The target was MqsR (motility quorum-sensing regulator) from Halanaerobium, the toxin of a toxin-antitoxin system. Its site combined helix, loop and strand, with charged side chains beside a hydrophobic patch.

Target sequence: MASANKLEINNFLSRMREVIGKINGFHFVDREKNLNSLYKHGLKIDIAKFYIETLEVKDYWKGPEPDDKEFNNYDWWFFAREINTALGNTLFYIKLRIETRGREQVICLSFHEADYPIDFPYK

The binder was an antibody Fv, which started as: VH: QVQLVQSGAEVKKPGASVKVSCKASGYTFTDHDINWVRQAPGQGLEWMGEIELPGGKTYYDEKFQGRVTMTRDTSISTAYMELSRLRSDDTAVYYCARDDFYTPSGFDYWGQGTTVTVSS VL: DIQMTQSPSFLSASVGDRVTITCRASQSAQPFLAWYQQKPEKAPKRLIYKTSILESGVPSRFSGSGSGTEFTLTISSLQPEDFATYYCQQYFLVTYTFGQGTKLEIK

Predicted starting complex, target first:
């Protein structure tokens, strides 16, 4: 069912909040799908960052999953949550990684409308 | 010490344009956004738009689309707002105000305001 | 756009009174709500952000709260220097919008 238990998810979220709060601790990847989705909904990166910082176990979808392009040390975590935007209540898909070598950063690879319904293991 | 210093008062005729400057000091200019807010005499605050200082992306209130242009020059830490085809109801005090690019907090510092008077 | 409706538009009160100003949003902006104080011929000054966080240097008699679409600014014991116009502002969704203001006069 779920790739992680609640303790593992809470540990990830706690660590993510610690890192994202540091100077240069957040990288929002400039993908067109991310930026277009934010613009369409009247959202900016600062609001997206807030919604990442306030993720809870109930928002967890799946992961950790290893990056198949990189050999080790980087796992992807997958969340989703509803945001009542300029276009109404909308489910956003959120894909995160914590990078810890050298400069610590939370990488947000995806923050955009979900293309399909998402099953939440702990909702 | 964070400071936003705006250009001086302007008197304009209908149909003209005005360009107001907002020079920032005391902080990293490109970590923030500059918002423009106006206030007609005896009236409330009206948000006009925003320019993100890192990339120069702009957002305008619909009522100003096509008449307003917001720019910045990062080399001199200055933001600009230009309003064209002025009308008498554009008479107002125009403020620049700072917002954090990364953390939503509202507008923590404001310029002193620039009075623009539009009269025949 | 999120419409912000502020009440009352005008308020007259005595020094020492408890004063409450209300701002209602057309949809929830929680917690992205700020309160500003503006004195005549001055730029606005942020008092409160994130609904309830007091700006550094703002007296503790000011407080903010909110739930859903309703937000309040409270002054627990009005002082003569609190004579001003007060504005709420949502900064959740572009276009950022202000309430129409509350002019507070001290009797």
């Amino acid at each position: 069912m779920a790739s992680a238990n609640k303790l593992e998810i809470n540990n990830f979220l706690s660590r993510m909040r610690e890192v994202i709060g540091k100077i240069n601790g957040f990288h929002f990847v400039d993908r067109e799908k991310n930026l277009n989705s934010l613009y369409k909904h009247g959202l900016k990166i600062d609001i997206a960052k807030f919604y990442i910082e306030t993720l809870e176990v109930k928002d967890y979808w799946k992961g950790p999953e290893p990056d198949d392009k990189e050999f080790n040390n980087y796992d992807w975590w997958f969340f989703a949550r509803e945001i009542n935007t300029a276009l109404g209540n909308t489910l956003f898909y959120i894909k995160l990684r914590i990078e810890t070598r050298g400069r610590e950063q939370v990488i947000c690879l995806s923050f955009h409308e979900a293309d399909y319904p998402i099953d939440f293991p702990y909702k | 010490q964070v400071q936003l210093v705006q250009s001086g008062a302007e008197v304009k005729k209908p149909g003209a344009s005005v360009k107001v400057s907002c020079k920032a000091s005391g902080y990293t200019f490109t970590d923030h956004d500059i918002n423009w807010v106006r206030q007609a005499p005896g009236q409330g605050l009206e948000w006009m738009g925003e320019i993100e200082l890192p990339g120069g992306k702009t957002y305008y209130d619909e009522k100003f689309q096509g008449r307003v242009t917001m720019t910045r020059d990062t080399s001199i830490s200055t933001a600009y707002m230009e309003l064209s085809r002025l009308r008498s109801d554009d008479t107002a005090v125009y403020y620049c105000a700072r917002d954090d690019f990364y953390t939503p907090s509202g507008f923590d510092y404001w310029g002193q305001g620039t009075t623009v008077t539009v009269s025949s | 756009d999120i419409q912000m409706t502020q009440s009352p538009s005008f308020l007259s009160a005595s020094v020492g009174d408890r004063v409450t100003i209300t701002c209602r949003a057309s949809q929830s902006a929680q917690p992205f709500l700020a309160w500003y104080q503006q004195k005549p011929e001055k730029a606005p000054k942020r008092l409160i952000y994130k609904t309830s966080i007091l700006e550094s240097g703002v007296p503790s008699r000011f407080s903010g709260s909110g739930s859903g679409t309703e937000f309040t600014l409270t002054i627990s014991s009005l002082q003569p220097e609190d004579f001003a116009t007060y504005y709420c502002q949502q900064y959740f969704l572009v276009t950022y919008t202000f309430g129409q203001g509350t002019k507070l006069e001290i009797k």

Numbering runs sequentially along each chain rather than by an antibody scheme. Binder residues are marked heavy or light, and all others are the target's. The structures and binding effects described here, however plausible, were computed and never measured.

In the starting model, heavy D33, E50 and E52 formed salt bridges with target K44. Heavy CDR3 lay by target D46, while light CDR1 and CDR3 covered the helical residues I47, F50 and Y51 and the stretch from I83 to A86. Each mutant was made from the working design, the best so far, and compared with it.

The first mutant combined heavy Y59R with light Y91F and F92M. Heavy Y59 had rested against Y39 and K44, light Y91 had grazed I47, and light F92 had covered L43, I47, I83 and N84. Seemingly, the mutant's predicted affinity was lower than the working design's. The arginine hydrogen-bonded to the Y39 backbone but brought positive charge near K44, the methionine shifted to F50 and Y51, and light F91 still only grazed I47. Repulsion and the vacated patch may have outweighed a new salt bridge from light K50 to target D46.

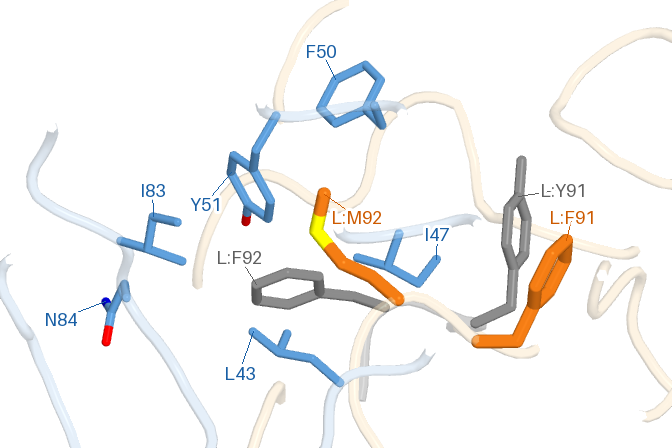
Light F92M and Y91F are shown near target L43, I47, F50 and Y51, with old side chains gray, new ones orange and target residues blue. Here and below, any dashes link polar atoms that lie close in one sampled model; a bond that most other predictions lack is treated as absent in the text.

Heavy Y102H and P104Y were tried with light F32M. In CDR3, heavy Y102 had brushed D46 and K49 and heavy P104 had sat against D46 and I47, while light F32 had contacted I47, F50 and Y51. The set seemed to diminish predicted affinity sharply. No reliable pose emerged. Replacing both the proline and the phenylalanine on I47 may have spoiled the fit to the helix.

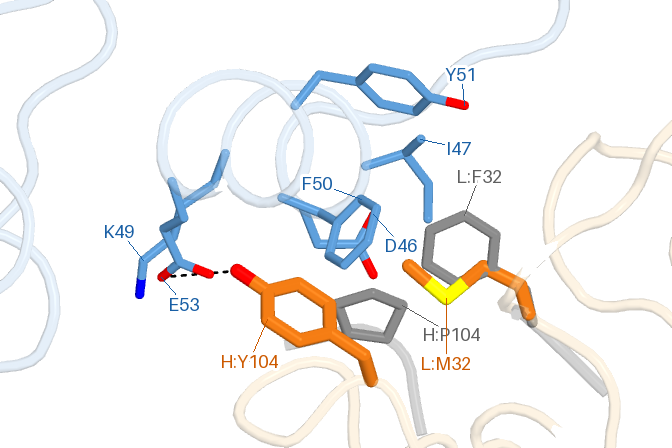
Heavy P104Y and light F32M are shown with target D46, I47, F50 and Y51.

Another mutant carried heavy T103R and P104Y with light P31L. Heavy T103 had skimmed D46, heavy P104 had met D46 and I47, and light P31 had leaned on F50. These mutations strongly disfavored modelled binding, and the complex could not be placed with confidence. An arginine near acidic D46 looks attractive, but any benefit may have been swamped by the loss of loop-stiffening prolines.

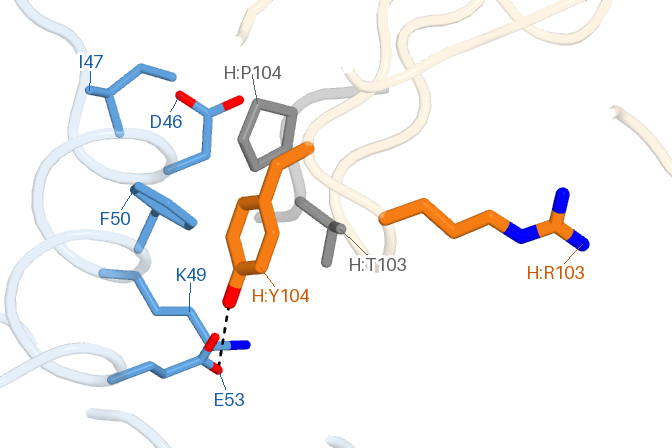
Heavy P104Y and T103R are shown with target D46, I47, K49 and F50.

Heavy K57L and T103K came with light F32Y. Heavy K57 had lain against Y39, heavy T103 at the fringe of D46, and light F32 on I47, F50 and Y51. This mutant's computed affinity was far lower. Its pose was uncertain, so contacts could not explain the drop or assign it to one mutation.

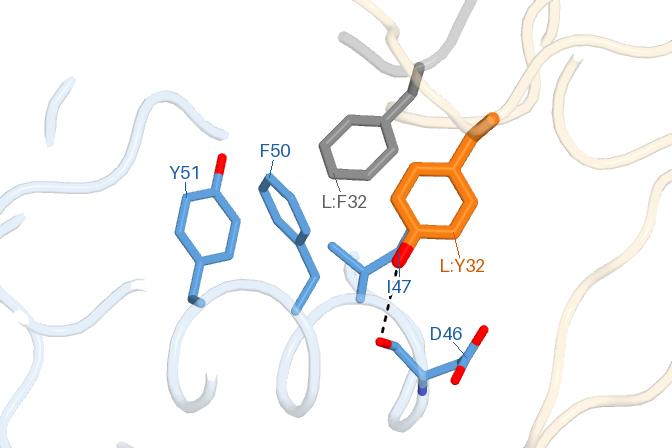
Light F32Y is shown with target D46, I47, F50 and Y51.

Heavy Y59V, alone, replaced the CDR2 ring that lay against Y39 and K44. It seemed to diminish predicted affinity greatly, leaving no dependable pose. A short, branched valine probably could not reach across those side chains as the tyrosine had.

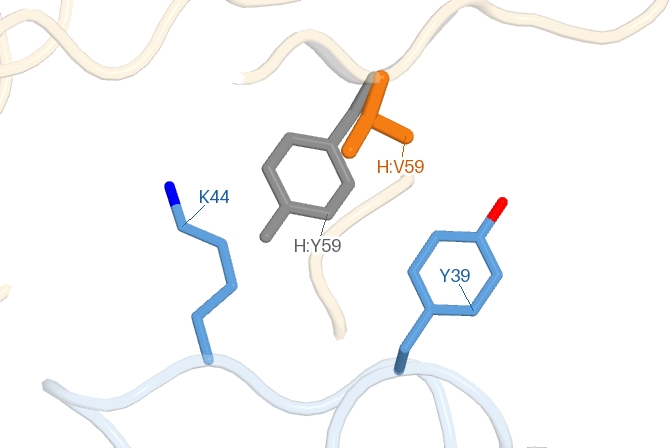
Heavy Y59V is laid onto the working design's pose beside target Y39 and K44.

Light Y96R changed a CDR3 tyrosine in faint contact with K44. The mutation strongly disfavored predicted binding. No trustworthy structure resulted, but an arginine here would plausibly repel K44 and compete for the heavy-chain carboxylates holding it.

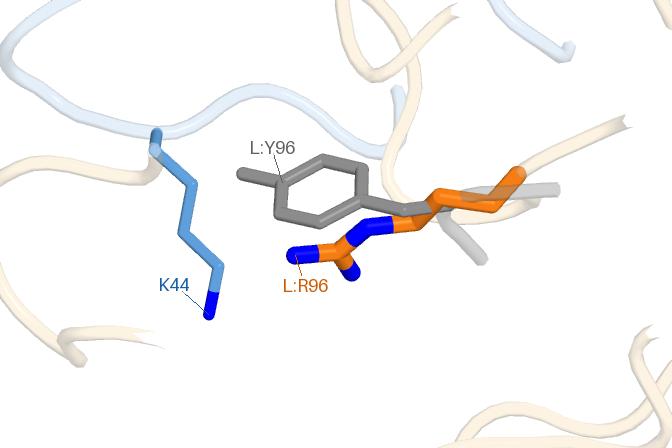
Light Y96R is shown beside target K44.

Heavy K57E, Y102F and P104E were made together. The lysine had contacted Y39, the tyrosine had brushed D46 and K49, and the proline had pressed on D46 and I47. Predicted affinity was much lower than the working design's, and the pose was unresolved. A glutamate next to target D46 may have traded snug packing for repulsion, though its effect was not isolated.

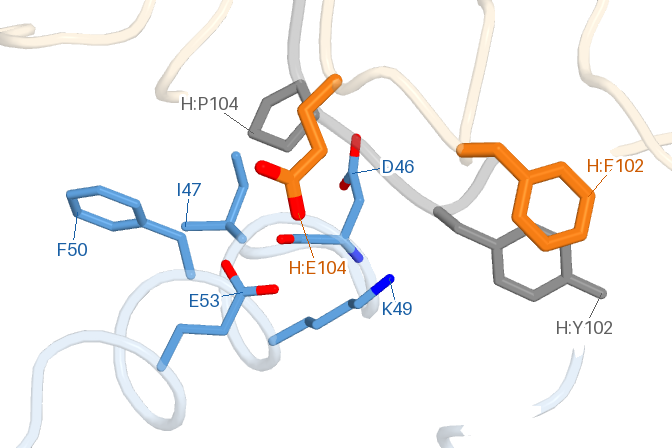
Heavy P104E and Y102F are shown with target D46, I47 and K49.

Light L93Y altered the CDR3 leucine nestled against L43, T85 and A86. It seemed to diminish computed affinity severely. The model settled on no clear arrangement, perhaps because a long, rigid ring did not fit between these target loops.

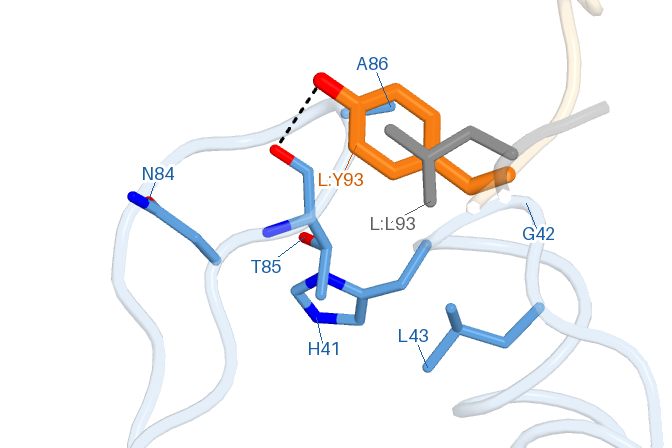
Light L93Y is shown with target G42, L43, T85 and A86.

Light P31S, Y91F and L93T changed residues that had, respectively, touched F50, grazed I47, and packed against L43, T85 and A86. Together they strongly disfavored modelled binding. Without a credible pose the cause stayed open, although small polar side chains would be expected to cover this largely nonpolar surface less well.

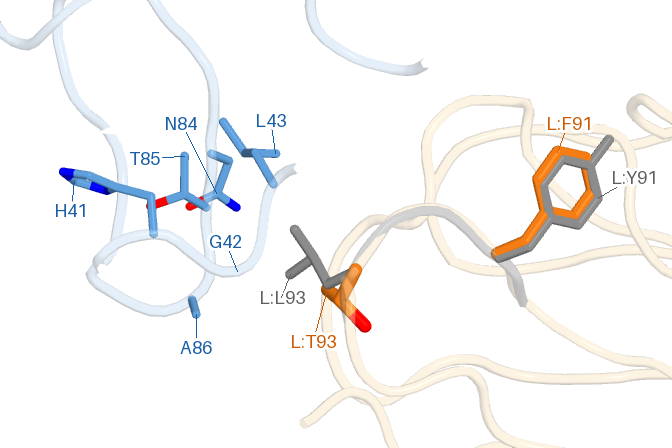
Light L93T and Y91F are laid onto the working design's pose near target L43, T85 and A86.

Heavy Y59E was combined with light F32Y and F92L. Heavy Y59 had contacted Y39 and K44, light F32 had covered I47, F50 and Y51, and light F92 had spanned L43, I47, I83 and N84. The mutant's predicted affinity appeared far lower, and its placement was unreliable. Losing the heavy Y59 ring might have sufficed, as it had with valine, but the light mutations could also have contributed.

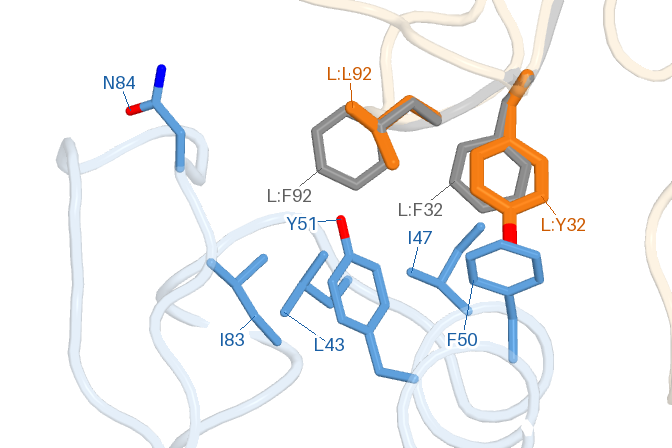
Light F92L and F32Y are laid onto the working design's pose near target I47, F50, Y51 and I83.

Light Q30E was paired with light F92Y. The glutamine had made no lasting target contact, while the phenylalanine had lain on L43, I47, I83 and N84. The pair seemed to enhance predicted affinity, and both entered the working design. Light Y92 packed against I47 and Y51 and hydrogen-bonded to Y51 and the N84 backbone, although light P31 left F50. Light E30 still had no stable contact, so the likelier contributor was the tyrosine, which kept a ring on the patch while engaging polar groups at its rim.

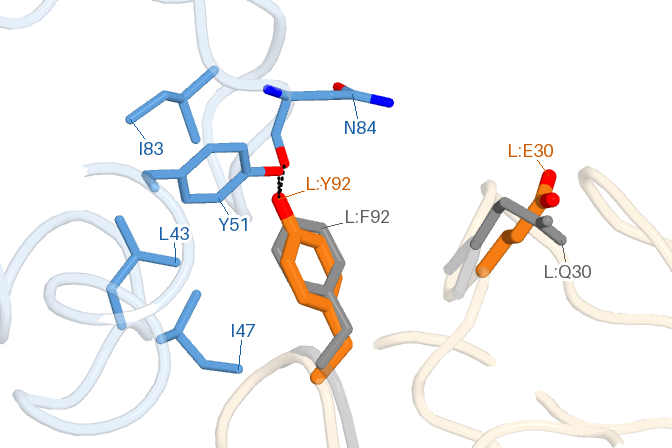
Light F92Y and Q30E are shown with target I47, Y51 and N84.

Heavy F101Y added a hydroxyl to a CDR3 ring that had only skimmed I45 and D46. It had a roughly neutral influence on predicted binding and was not kept. The tyrosine settled against I45, and heavy E50 packed against K44, but this closer contact apparently brought little net benefit.

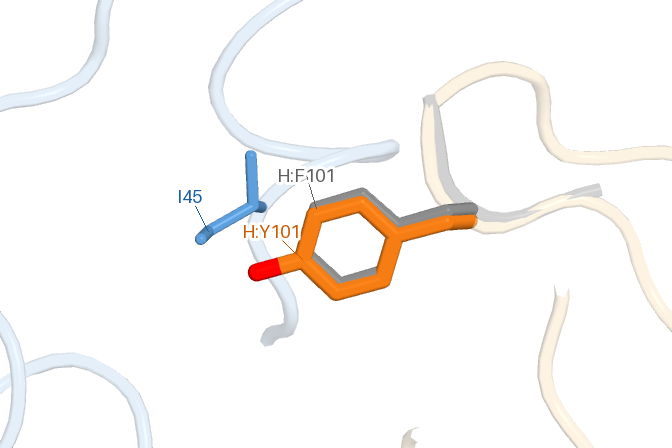
Heavy F101Y is shown beside target I45.

Heavy Y102L replaced a ring that, in the working design, lay against F26, I45 and K49. Seemingly, the mutant's predicted affinity was higher, and it became the working design. The leucine only brushed I45, D46 and K49. Light Y96 gained a hydrogen bond to K44, while heavy E52 lost its packing with K44 and heavy Y59 with Y39. These contacts did not clearly explain the gain, though a smaller side chain may have let the loop sit more easily.

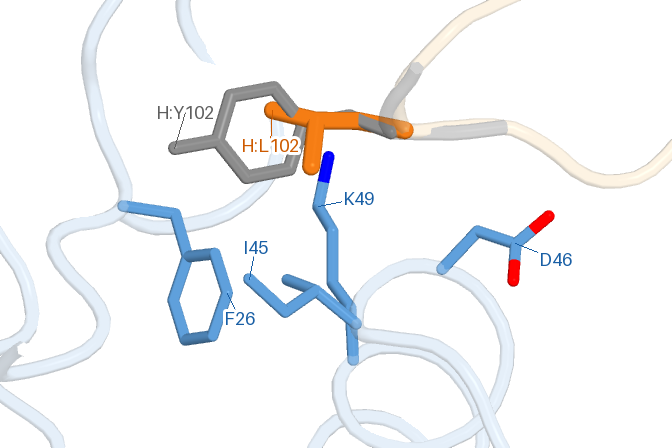
Heavy Y102L is shown with target F26, I45, D46 and K49.

Heavy D99N and F101Y were joined by light V94I. Heavy D99 had sat near the likewise negative D46, and heavy F101 had grazed that residue. Light V94 had touched K44 and shared a backbone hydrogen bond with G42. The combination seemed to enhance modelled affinity, and all three were carried forward. Heavy N99 removed the charge conflict without making a steady contact, and heavy Y101 rested on I45. Light I94 kept the valine's contacts and added packing against G42. At K44, heavy E52 regained its packing and light Y96 lost its hydrogen bond. Since heavy F101Y alone had been neutral in an earlier background, charge relief or the larger isoleucine probably mattered more, but neither was isolated.

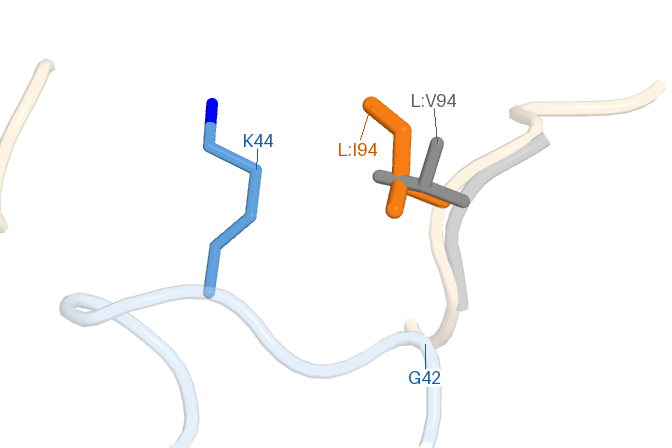
Light V94I is shown with target G42 and K44.

Light Y96W enlarged a ring that lay just within reach of K44 and D46. It disfavored predicted binding. The tryptophan pressed against K44, but heavy E52 stopped packing there and heavy Y101 came off I45. The added bulk may have unsettled its neighbors.

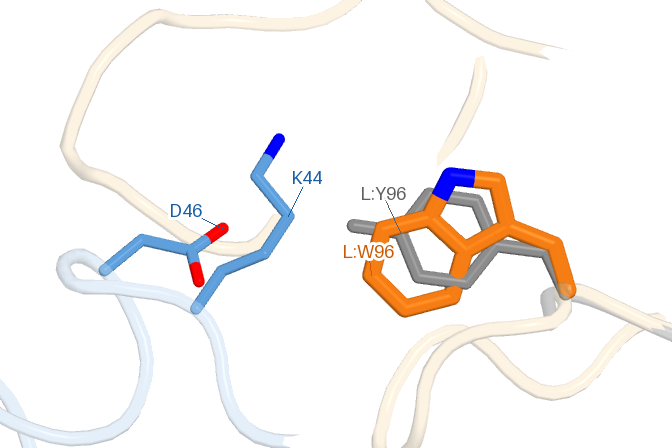
Light Y96W is shown with target K44 and D46.

Heavy Y101N and L102I changed adjacent residues that both now rested on I45. The mutant's computed affinity was lower than the working design's. The asparagine merely grazed D46, and the isoleucine turned to F26 and K49. Uncovering hydrophobic I45 was a likely cost, though the mutations' shares could not be separated.

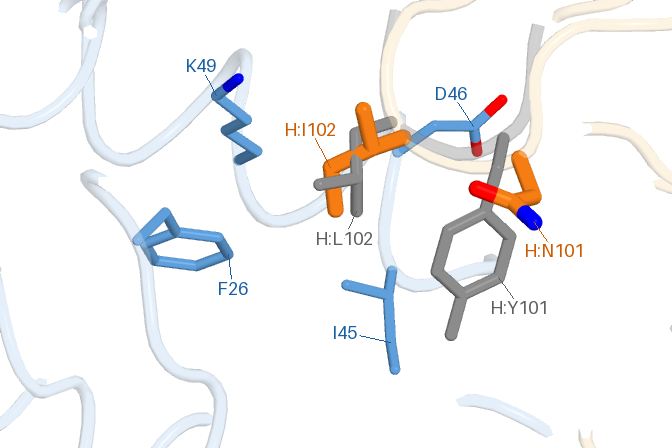
Heavy L102I and Y101N are shown with target F26, I45, D46 and K49.

Heavy Y59W came with light L93I and I94L. Heavy Y59 had contacted K44, light L93 had met T85 and A86, and light I94 had held G42 and K44. The set seemed to diminish predicted affinity. The tryptophan also reached Y39, light I93 added G42, and light Y92 picked up L43. Light L94 kept the backbone hydrogen bond but no longer packed against G42. Contacts mostly grew, so they explained the decline poorly, and the altered shapes may simply have fitted less well.

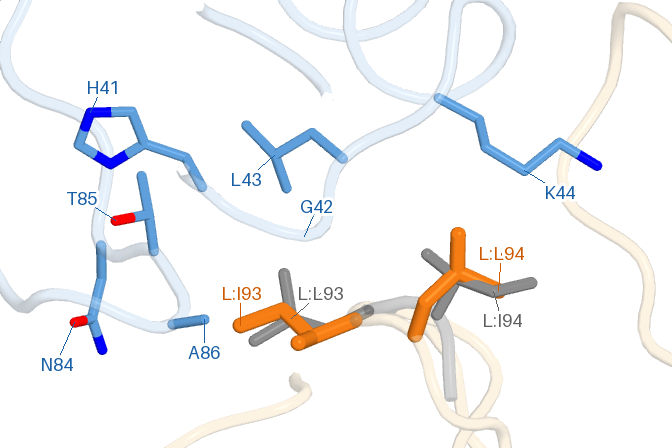
Light L93I and I94L are shown with target G42, K44, T85 and A86.

The best design overall carried heavy D99N, F101Y and Y102L with light Q30E, F92Y and V94I. It was predicted to bind far better than the start, with a confidently modelled interface.

Final sequence: VH: QVQLVQSGAEVKKPGASVKVSCKASGYTFTDHDINWVRQAPGQGLEWMGEIELPGGKTYYDEKFQGRVTMTRDTSISTAYMELSRLRSDDTAVYYCARNDYLTPSGFDYWGQGTTVTVSS VL: DIQMTQSPSFLSASVGDRVTITCRASQSAEPFLAWYQQKPEKAPKRLIYKTSILESGVPSRFSGSGSGTEFTLTISSLQPEDFATYYCQQYYLITYTFGQGTKLEIK

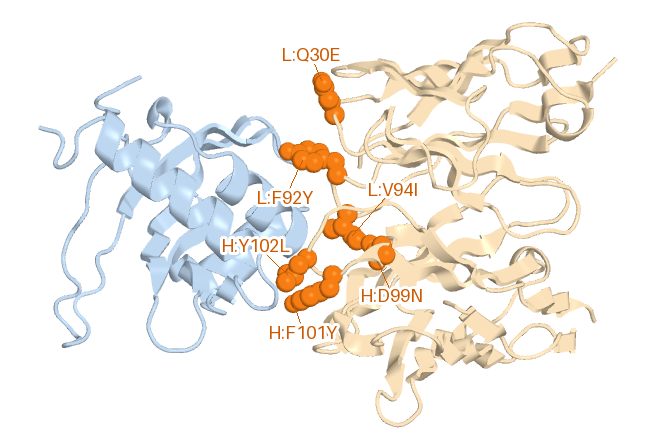
The whole final complex is shown with the target pale blue, the binder pale orange and side chains that differ from the start as orange spheres.

The predictions favored a binder that surrounded target K44 with the acids heavy D33, E50 and E52, flanked by heavy Y59 and by light I94, whose backbone bonded to G42. On the helix, they favored compact heavy P104 against D46 and I47, aromatic light F32 over I47 and F50, and heavy Y101 and L102 covering I45. Light Y92 supplied both a ring and hydrogen bonds between Y51 and N84, and light L93 suited T85 and A86. Neutral asparagine at heavy 99 accompanied a gain, plausibly by avoiding repulsion from D46.

The clearest things to avoid, each tested alone, were valine at heavy 59, tyrosine at light 93, and positive charge or extra bulk at light 96. Less certainly, because they changed only in combinations, the predictions also argued against replacing heavy P104, light P31 or light F32, or removing the ring at light 92.